User: How does a binder grip a surface where greasy side chains lie among acidic groups and exposed loop backbone? Covering the greasy parts can also strip water from their polar neighbours. The target is aminoacyl carrier protein 2 from Candidatus Venteria ishoeyi, and the binder is a nanobody.

Target: MSFNQTEIQTQVNQILASFIQKATGWEGELDPETSLINGGLIDSLSLVNVVVALQQNFSIEIGIPEITLENFDTLNAIYQMIENKLGVGCAVCEFSFF

Starting nanobody: QVQLQESGGGLVQAGGSLRLSCAASGSISSKNSMGWYRQAPGKQRELVAAIFDDGGTLYANSVKGRFTISRDNAANTVYLQMNSLKPEDTAVYYCNVVLQYSIFESERYWGQGTQVTVSS

Predicted starting complex, target first:
Amino acid sequence: MSFNQTEIQTQVNQILASFIQKATGWEGELDPETSLINGGLIDSLSLVNVVVALQQNFSIEIGIPEITLENFDTLNAIYQMIENKLGVGCAVCEFSFF
Amino acid sequence: QVQLQESGGGLVQAGGSLRLSCAASGSISSKNSMGWYRQAPGKQRELVAAIFDDGGTLYANSVKGRFTISRDNAANTVYLQMNSLKPEDTAVYYCNVVLQYSIFESERYWGQGTQVTVSS
Repeated sequence: MSFNQTEIQTQVNQILASFIQKATGWEGELDPETSLINGGLIDSLSLVNVVVALQQNFSIEIGIPEITLENFDTLNAIYQMIENKLGVGCAVCEFSFF
Repeated sequence: QVQLQESGGGLVQAGGSLRLSCAASGSISSKNSMGWYRQAPGKQRELVAAIFDDGGTLYANSVKGRFTISRDNAANTVYLQMNSLKPEDTAVYYCNVVLQYSIFESERYWGQGTQVTVSS
């Protein structure tokens, strides 16, 4: 199954929103820059379940070294990590030019 | 351990204002959030507002534009300014502090709760 960026972001949103709503009673639109983990919207147990759900939904492997605040604290970070693993999006946009 | 001291709840008429305070004492991790949940009778406890160690904030849609969260990092104290209060804001409000030690290790602390009652 191949995914485009819109499908990835929509499905990530659905997965995260379900865990956050269950944990916090939050009903509303998540800002992609909202702190999920430092904000307490996702605790450590829920994070494990989120990782499993993402691996199953996208048929990917997420290794322990990849489970970091940099990769998981916002929806945007999760999008980027999933897109990179699936080879979607701009893997070389970070090249600096002086 | 962290201990929480809440204040500021009470009875107010619709359209009025209240300011809640919650002081946290003890060891506070560098990655943390402070905030407020509320629970009305027969409802799930819901997040009202949170403020993070870096100053970022989050509000429930039902309170945006009426409630303002702030913190004093030197005092480890979080405040909730509640303006234009409505009867549907009636609930027990709980201070909440989350300490993040690592991505897999966090602690969550709750205050005793303070009643806010908004009469019409």

Reply: Each mutation has to balance those demands. All structures and binding outcomes here are computational estimates, and none has been measured. Numbering runs sequentially along each chain, without an antibody scheme. Each variant is compared with the parent, meaning the best design so far.

User: The binder's D53 in CDR2 grazes target N38. Its F104 in CDR3 lies against target V48 and I67, with a backbone hydrogen bond to S44. How do D53N and F104E look for binding?

Reply: Very poor: predicted binding deteriorates sharply, and no reliable pose emerges. Placing a carboxylate against hydrophobic side chains is a plausible cause, though D53N may contribute.

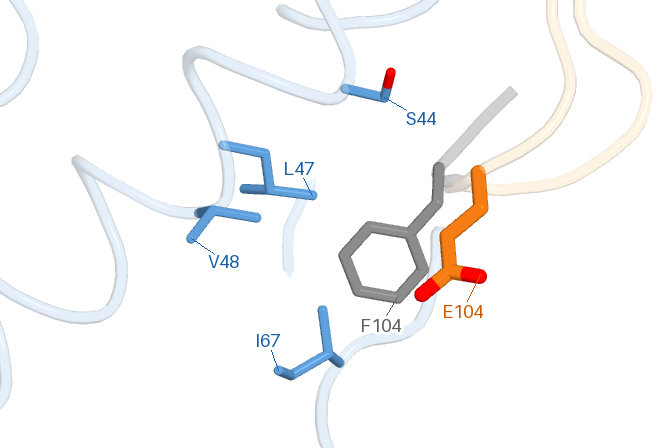
F104E beside target S44, L47, V48 and I67, with the old side chain gray, the new one orange and target residues blue. Only one of the repeated predictions is pictured each time, with dashes for its possible hydrogen bonds; the text goes by what most predictions agree on, which may be fewer bonds.

User: In CDR3, I103 nestles among target I37, L47, I67 and T68. Is binding worse or better with I103Q?

Reply: Far worse in the prediction, with no dependable placement of the binder. This largely hydrophobic patch probably offers an amide little in return for losing its water.

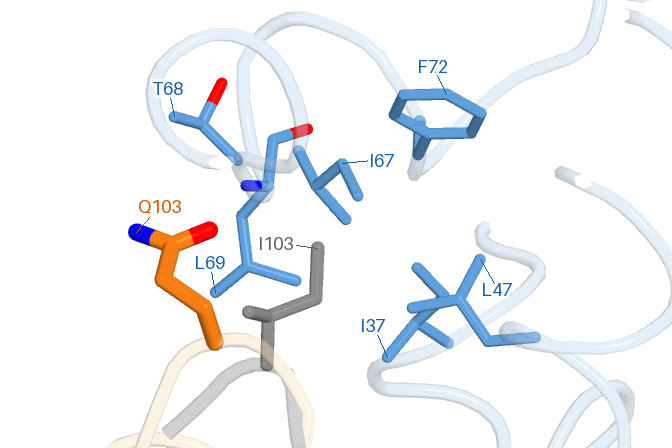
I103Q laid onto the parent's pose, with target I37, L47, I67, T68, L69 and F72.

User: F52 in CDR2 covers target S35 and G39, while E105 in CDR3 just brushes S44. Are F52L and E105H together deleterious?

Reply: No, they are predicted to be about neutral, and the parent stays. L52 still touches target G39, and H105 has no lasting contact. Leucine may be an adequate cover here, unless the two mutations offset each other.

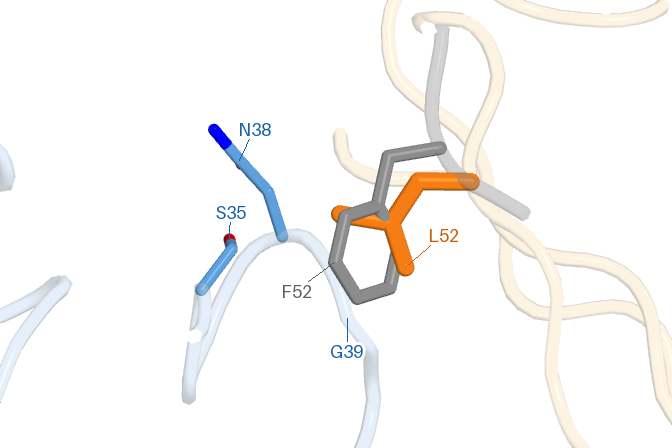
F52L with target S35, N38 and G39.

User: L99 in CDR3 makes no consistent contact with the target. Is binding impaired by L99I?

Reply: Not at all; predicted binding is enhanced, and this variant becomes the parent. I99 also stays off the target, but binder F52 now reaches target T34, and binder N61 forms a backbone hydrogen bond with target E27. The beta-branched side chain might adjust how the loop sits, though no direct contact explains the gain.

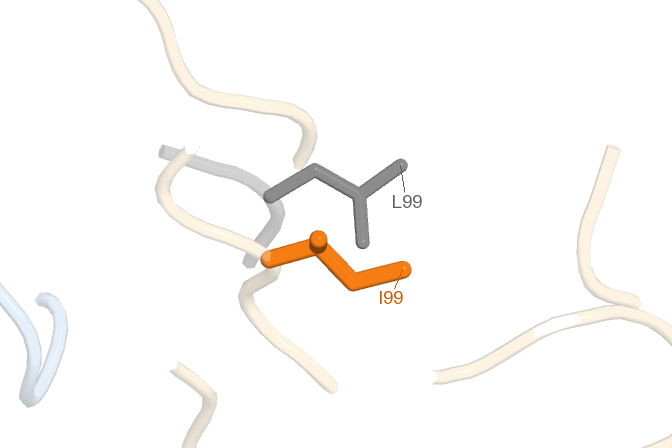
L99I, with no target residue near enough to be drawn.

User: In this parent, F104 rests on target S44, L47 and I67. Does F104H compromise binding?

Reply: Yes, the model says it does. H104 keeps only I67, and binder Q100 loses target N38. A smaller, more polar ring probably covers this surface less well.

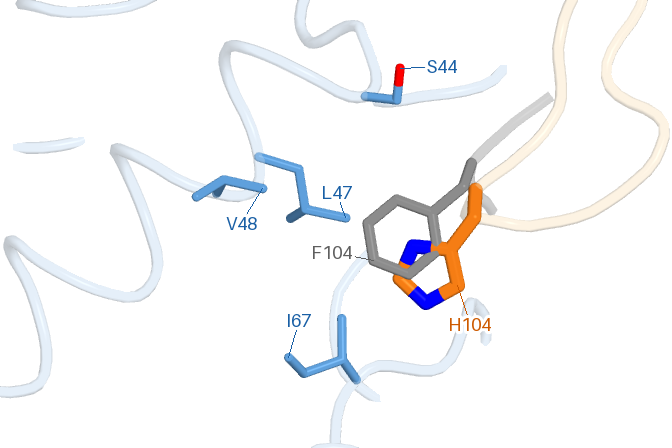
F104H with target S44, L47, V48 and I67.

User: I103 now touches target I37, L47, I67, T68 and L69. How does I103A look?

Reply: Very poor, with much weaker predicted binding and no trustworthy pose. Alanine is nonpolar, but its methyl group presumably cannot fill the space, so bulk seems to matter alongside hydrophobicity.

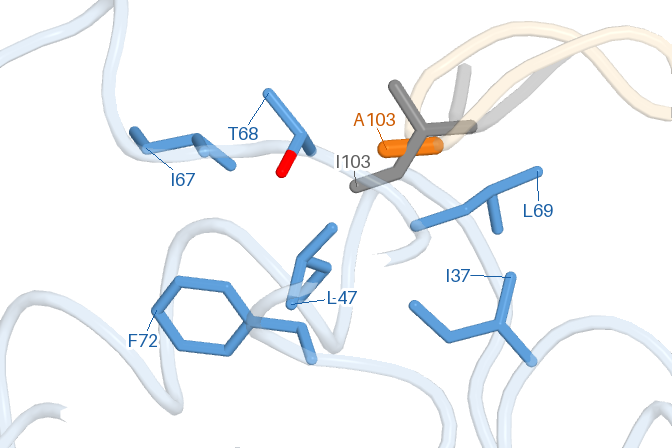
I103A with target I37, L47, I67, T68, L69 and F72.

User: Back at F104, on target S44, L47 and I67, is binding worse or better with F104L?

Reply: Much worse, as modelled. L104 retains only I67, and other contacts go too: binder F52 with target T34, N61 with E27, and Q100 with N38. Since leucine fares worse than histidine, a flat ring may matter more here than greasiness alone.

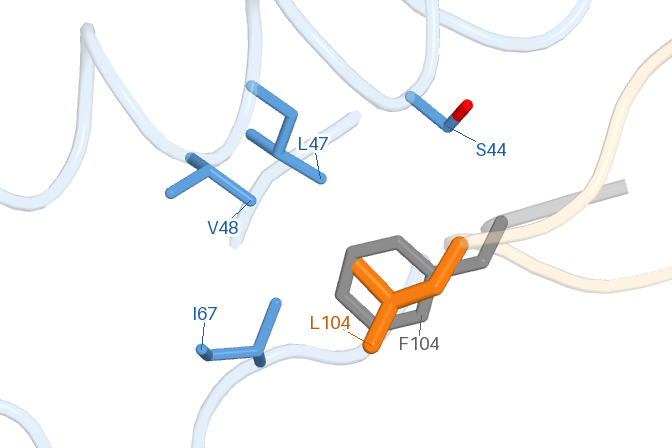
F104L with target S44, L47, V48 and I67.

User: K31 in CDR1 leans on target N38, and F52 on T34 and G39. Is combining K31Q and F52N deleterious?

Reply: Yes, severely so in the prediction, which finds no convincing pose. Given the earlier tolerance of leucine, losing a hydrophobic side chain at 52 is a reasonable suspect, but K31Q cannot be cleared.

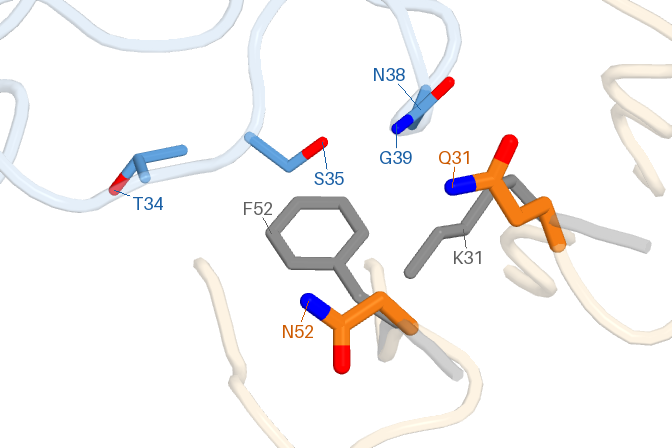
F52N and K31Q laid onto the parent's pose, with target T34, S35, N38 and G39.

User: K31 touches target N38, whereas S106 in CDR3 has no stable partner. Is binding impaired by K31I with S106Q?

Reply: No, computed binding improves, and both mutations carry forward. I31 makes no persistent contact, while Q106 hydrogen bonds to the backbone of target I37 and I42 and lies against D43. Binder F104 regains its backbone bond to target S44, although N61 loses its bond to E27. Glutamine's reach probably lets it satisfy exposed backbone, but neither mutation is tested alone.

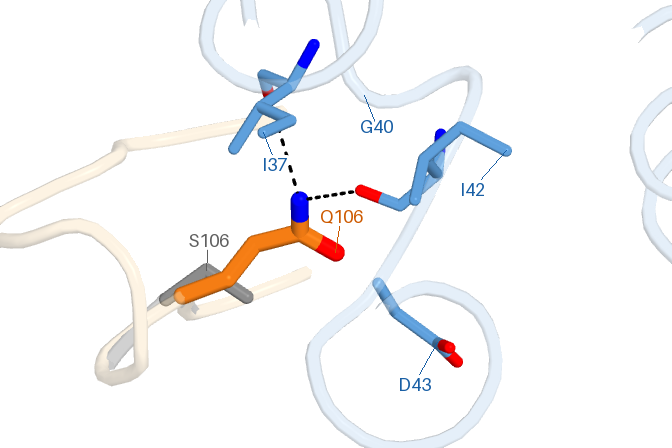
S106Q with target I37, G40, I42 and D43.

User: Q100 in CDR3 sits against target I37 and N38. Does Q100L compromise binding relative to the new parent?

Reply: Yes, predicted binding falls. L100 keeps both contacts and adds target L69, and binder N32 gains a hydrogen bond to target N38, so the contacts alone do not explain it. Perhaps the amide of N38 prefers a polar neighbour at 100.

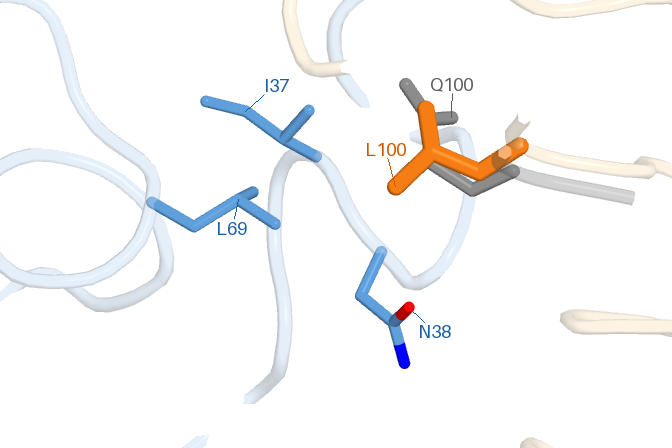
Q100L with target I37, N38 and L69.

User: V98 in CDR3 rests on target G40. How does V98S look?

Reply: Poor; binding is expected to deteriorate. S98 scarcely reaches G40. Glycine has no side chain to offer, so valine probably supplies the bulk for a close fit against the backbone.

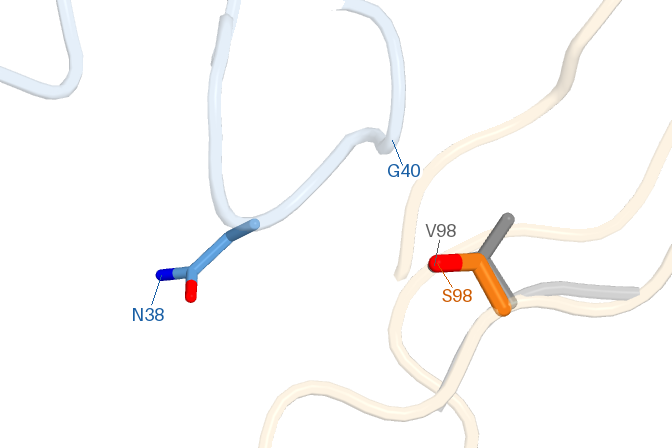
V98S with target N38 and G40.

User: N32 in CDR1 grazes target N38, and L58 in CDR2 lies against W26 and L41. Is binding worse or better with N32T and L58D?

Reply: Far worse, by prediction. T32 touches target N38 and hydrogen bonds to its backbone. D58 keeps W26 and bonds to T34 but loses L41, and binder Y59 loses its backbone bond to target W26. A charge on this hydrophobic patch may cost more than the new bonds repay, though the mutations are not separated.

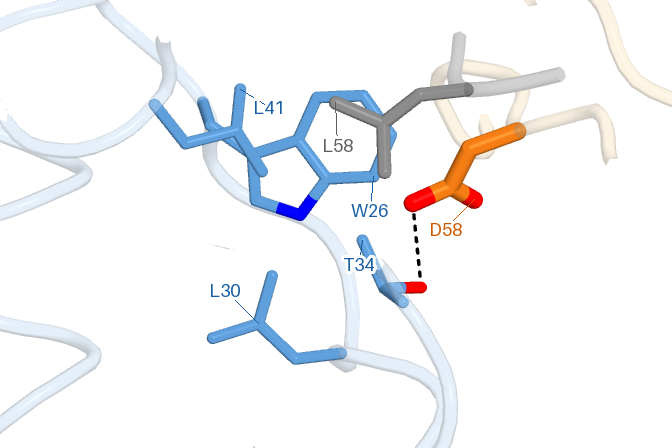
L58D with target W26, L30, T34 and L41.

User: F52 contacts target T34 and G39, while F104 touches I67 and bonds through its backbone to S44. Are F52L and F104Y deleterious?

Reply: Yes, the pair is predicted to weaken binding. L52 trades T34 for S35, and Y104 keeps the S44 bond but loses I67. New contacts from binder L58 to target T34 and from N61 to E27 do not compensate. The added hydroxyl may displace the ring, although F52L looked harmless only in a different parent and pairing.

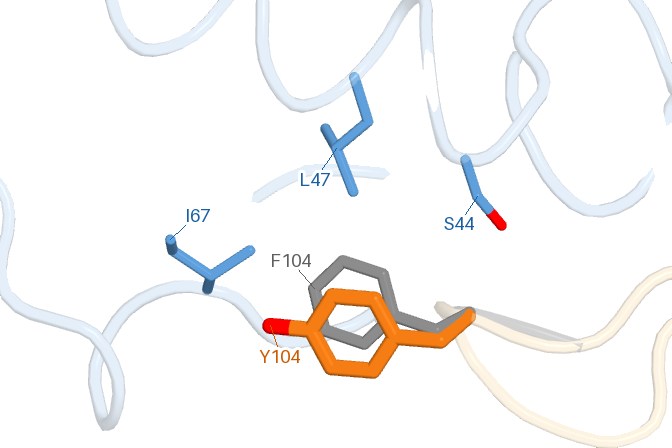
F104Y with target S44, L47 and I67.

User: G56 in CDR2 has no regular target contact, and Q100 touches target I37 and N38. Is binding impaired by G56R with Q100S?

Reply: No, it is enhanced in the model, and this variant becomes the parent. R56 forms a salt bridge with target D31 and lies against E33, while S100 hydrogen bonds to N38. Binder N32 also settles on target N38, and F52 on L41, although F104 and Q106 lose their hydrogen bonds to the target. Charge pairing and a compact polar partner for N38 could both help; their shares are unknown.

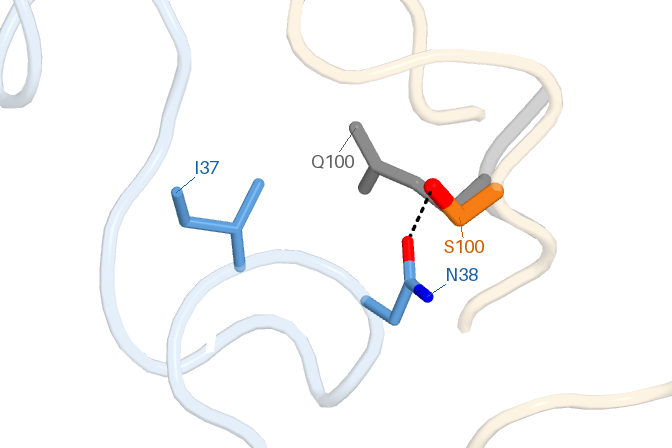
Q100S with target I37 and N38.

User: S33 in CDR1 touches target G39 and bonds to its backbone, and L58 spans W26 and L41. Do S33R and L58S compromise binding?

Reply: Yes, by a wide predicted margin. R33 keeps the G39 contacts, but S58 loses L41. Binder F52 also leaves target L41, and I103 leaves I37. Binder S100 shifts its bond to the backbone of target N38, and Q106 recovers its bonds. Uncovering L41 may be the cost, or arginine may crowd the loop.

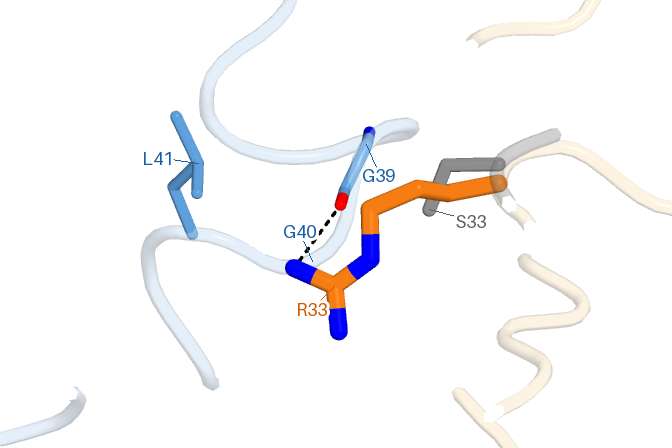
S33R with target G39, G40 and L41.

User: With L58 on target W26 and L41, and I103 among I37, L47, I67, T68 and L69, how do L58V and I103M look?

Reply: Poor; computed binding declines. V58 falls short of L41, M103 exchanges I37 for F72, and binder F104 loses target I67. Both replacements are hydrophobic, which suggests that shape matters at one or both positions.

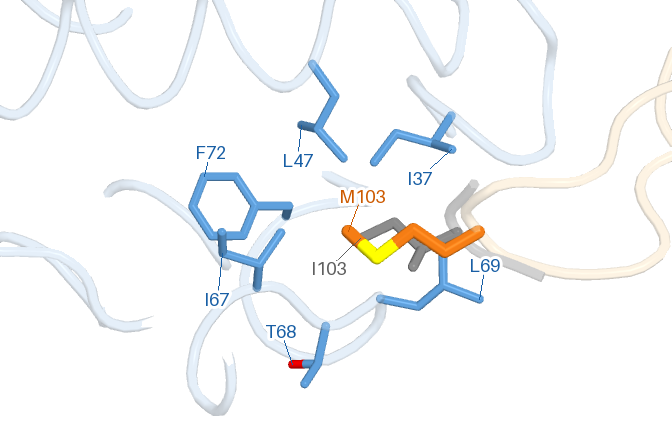
I103M with target I37, L47, I67, T68, L69 and F72.

User: R56 pairs with target D31 and touches E33, and S100 bonds to N38. Is binding worse or better with R56F and S100L?

Reply: The prediction is far worse. F56 lies on target D31 and T34 with no salt bridge, while L100 touches I37, N38 and L69 without serine's hydrogen bond. Among other shifts, binder F52 loses target L41. Both polar interactions give way to nonpolar contact, a likely penalty that fits the earlier Q100L result.

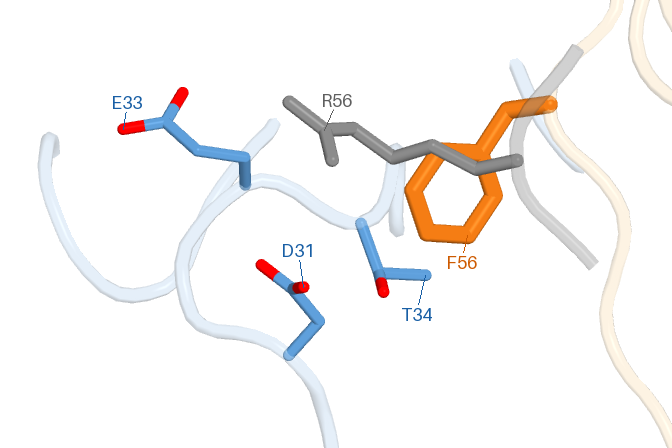
R56F with target D31, E33 and T34.

User: I103 contacts target I37, L47, I67, T68 and L69. Is I103F deleterious?

Reply: Yes, modelled binding drops, though less than it did with alanine or glutamine. F103 keeps the same partners, but its neighbour F104 loses target I67. The larger ring may fill the patch at that neighbour's expense.

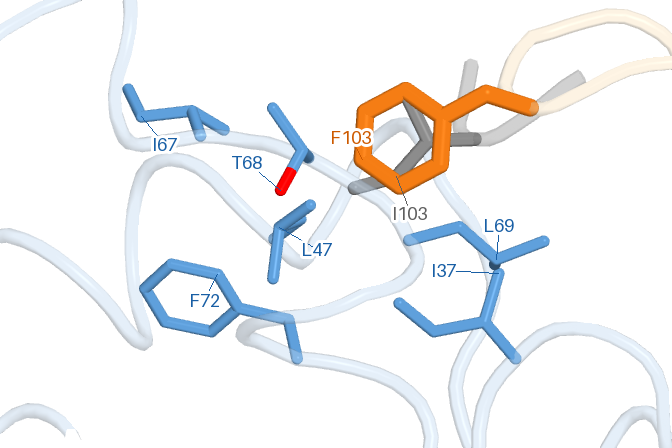
I103F with target I37, L47, I67, T68, L69 and F72.

User: N32 rests on target N38, and V98 on G40. Is binding impaired by N32Y with V98M?

Reply: Yes, heavily, according to the prediction. Y32 and M98 keep those same partners, so the contacts offer no explanation. Larger side chains may hold the binder away from the loop, but either mutation could be responsible.

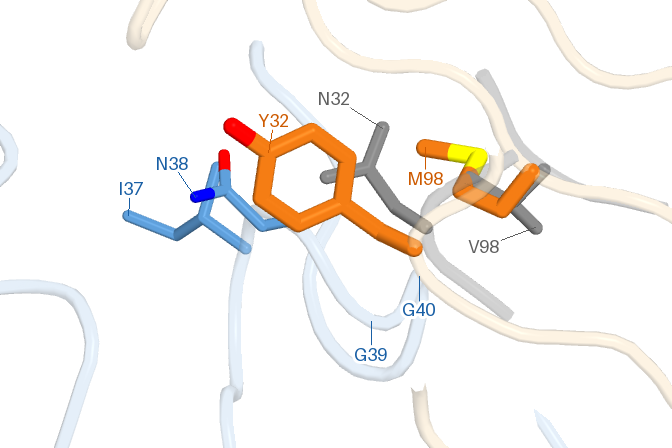
V98M and N32Y with target I37, N38, G39 and G40.

User: Which design comes out best, and what does this target want?

Reply: The best carries K31I, G56R, L99I, Q100S and S106Q. It is predicted to bind far better than the starting nanobody, with a confidently modelled interface.

Final nanobody: QVQLQESGGGLVQAGGSLRLSCAASGSISSINSMGWYRQAPGKQRELVAAIFDDGRTLYANSVKGRFTISRDNAANTVYLQMNSLKPEDTAVYYCNVVISYSIFEQERYWGQGTQVTVSS

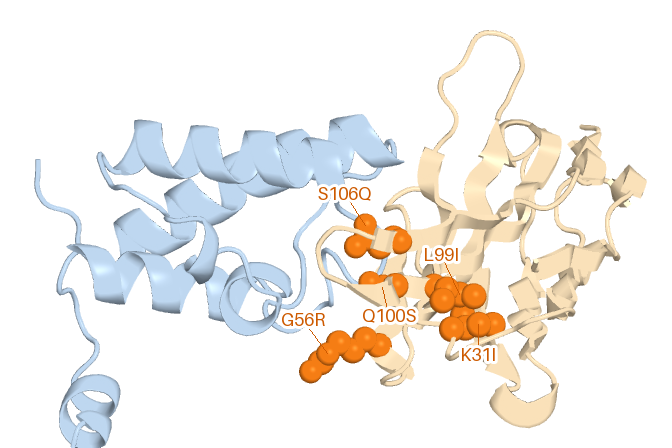
The final complex, with the target pale blue, the binder pale orange and side chains that differ from the start as orange spheres.

The predictions favor hydrophobic side chains of particular shapes. In the binder, that means isoleucine at 103 against target I37, L47 and I67 through L69, phenylalanine at 104 against S44 and I67, and leucine at 58 across W26 and L41, though 58 changes only in pairs. Position 52 seems to need a sizeable nonpolar group over target G39, and valine suits 98 against G40.

Around these, the predictions favor polar partners: arginine at 56 for target D31, and serine at 100 for N38. Isoleucine at 99 appears to help indirectly. I31 and Q106 are favored as a pair, although the glutamine's hydrogen bonds do not persist. Binder S33, L47, Y59 and R108 add hydrogen bonds involving the backbone at target G39, T24, W26 and G40, respectively.

The predictions argue against polar, charged or undersized replacements on the hydrophobic patches, leucine at 100, and probably extra bulk against the target's N38 to G40 loop. They favor a close chemical and steric fit over simply adding contacts.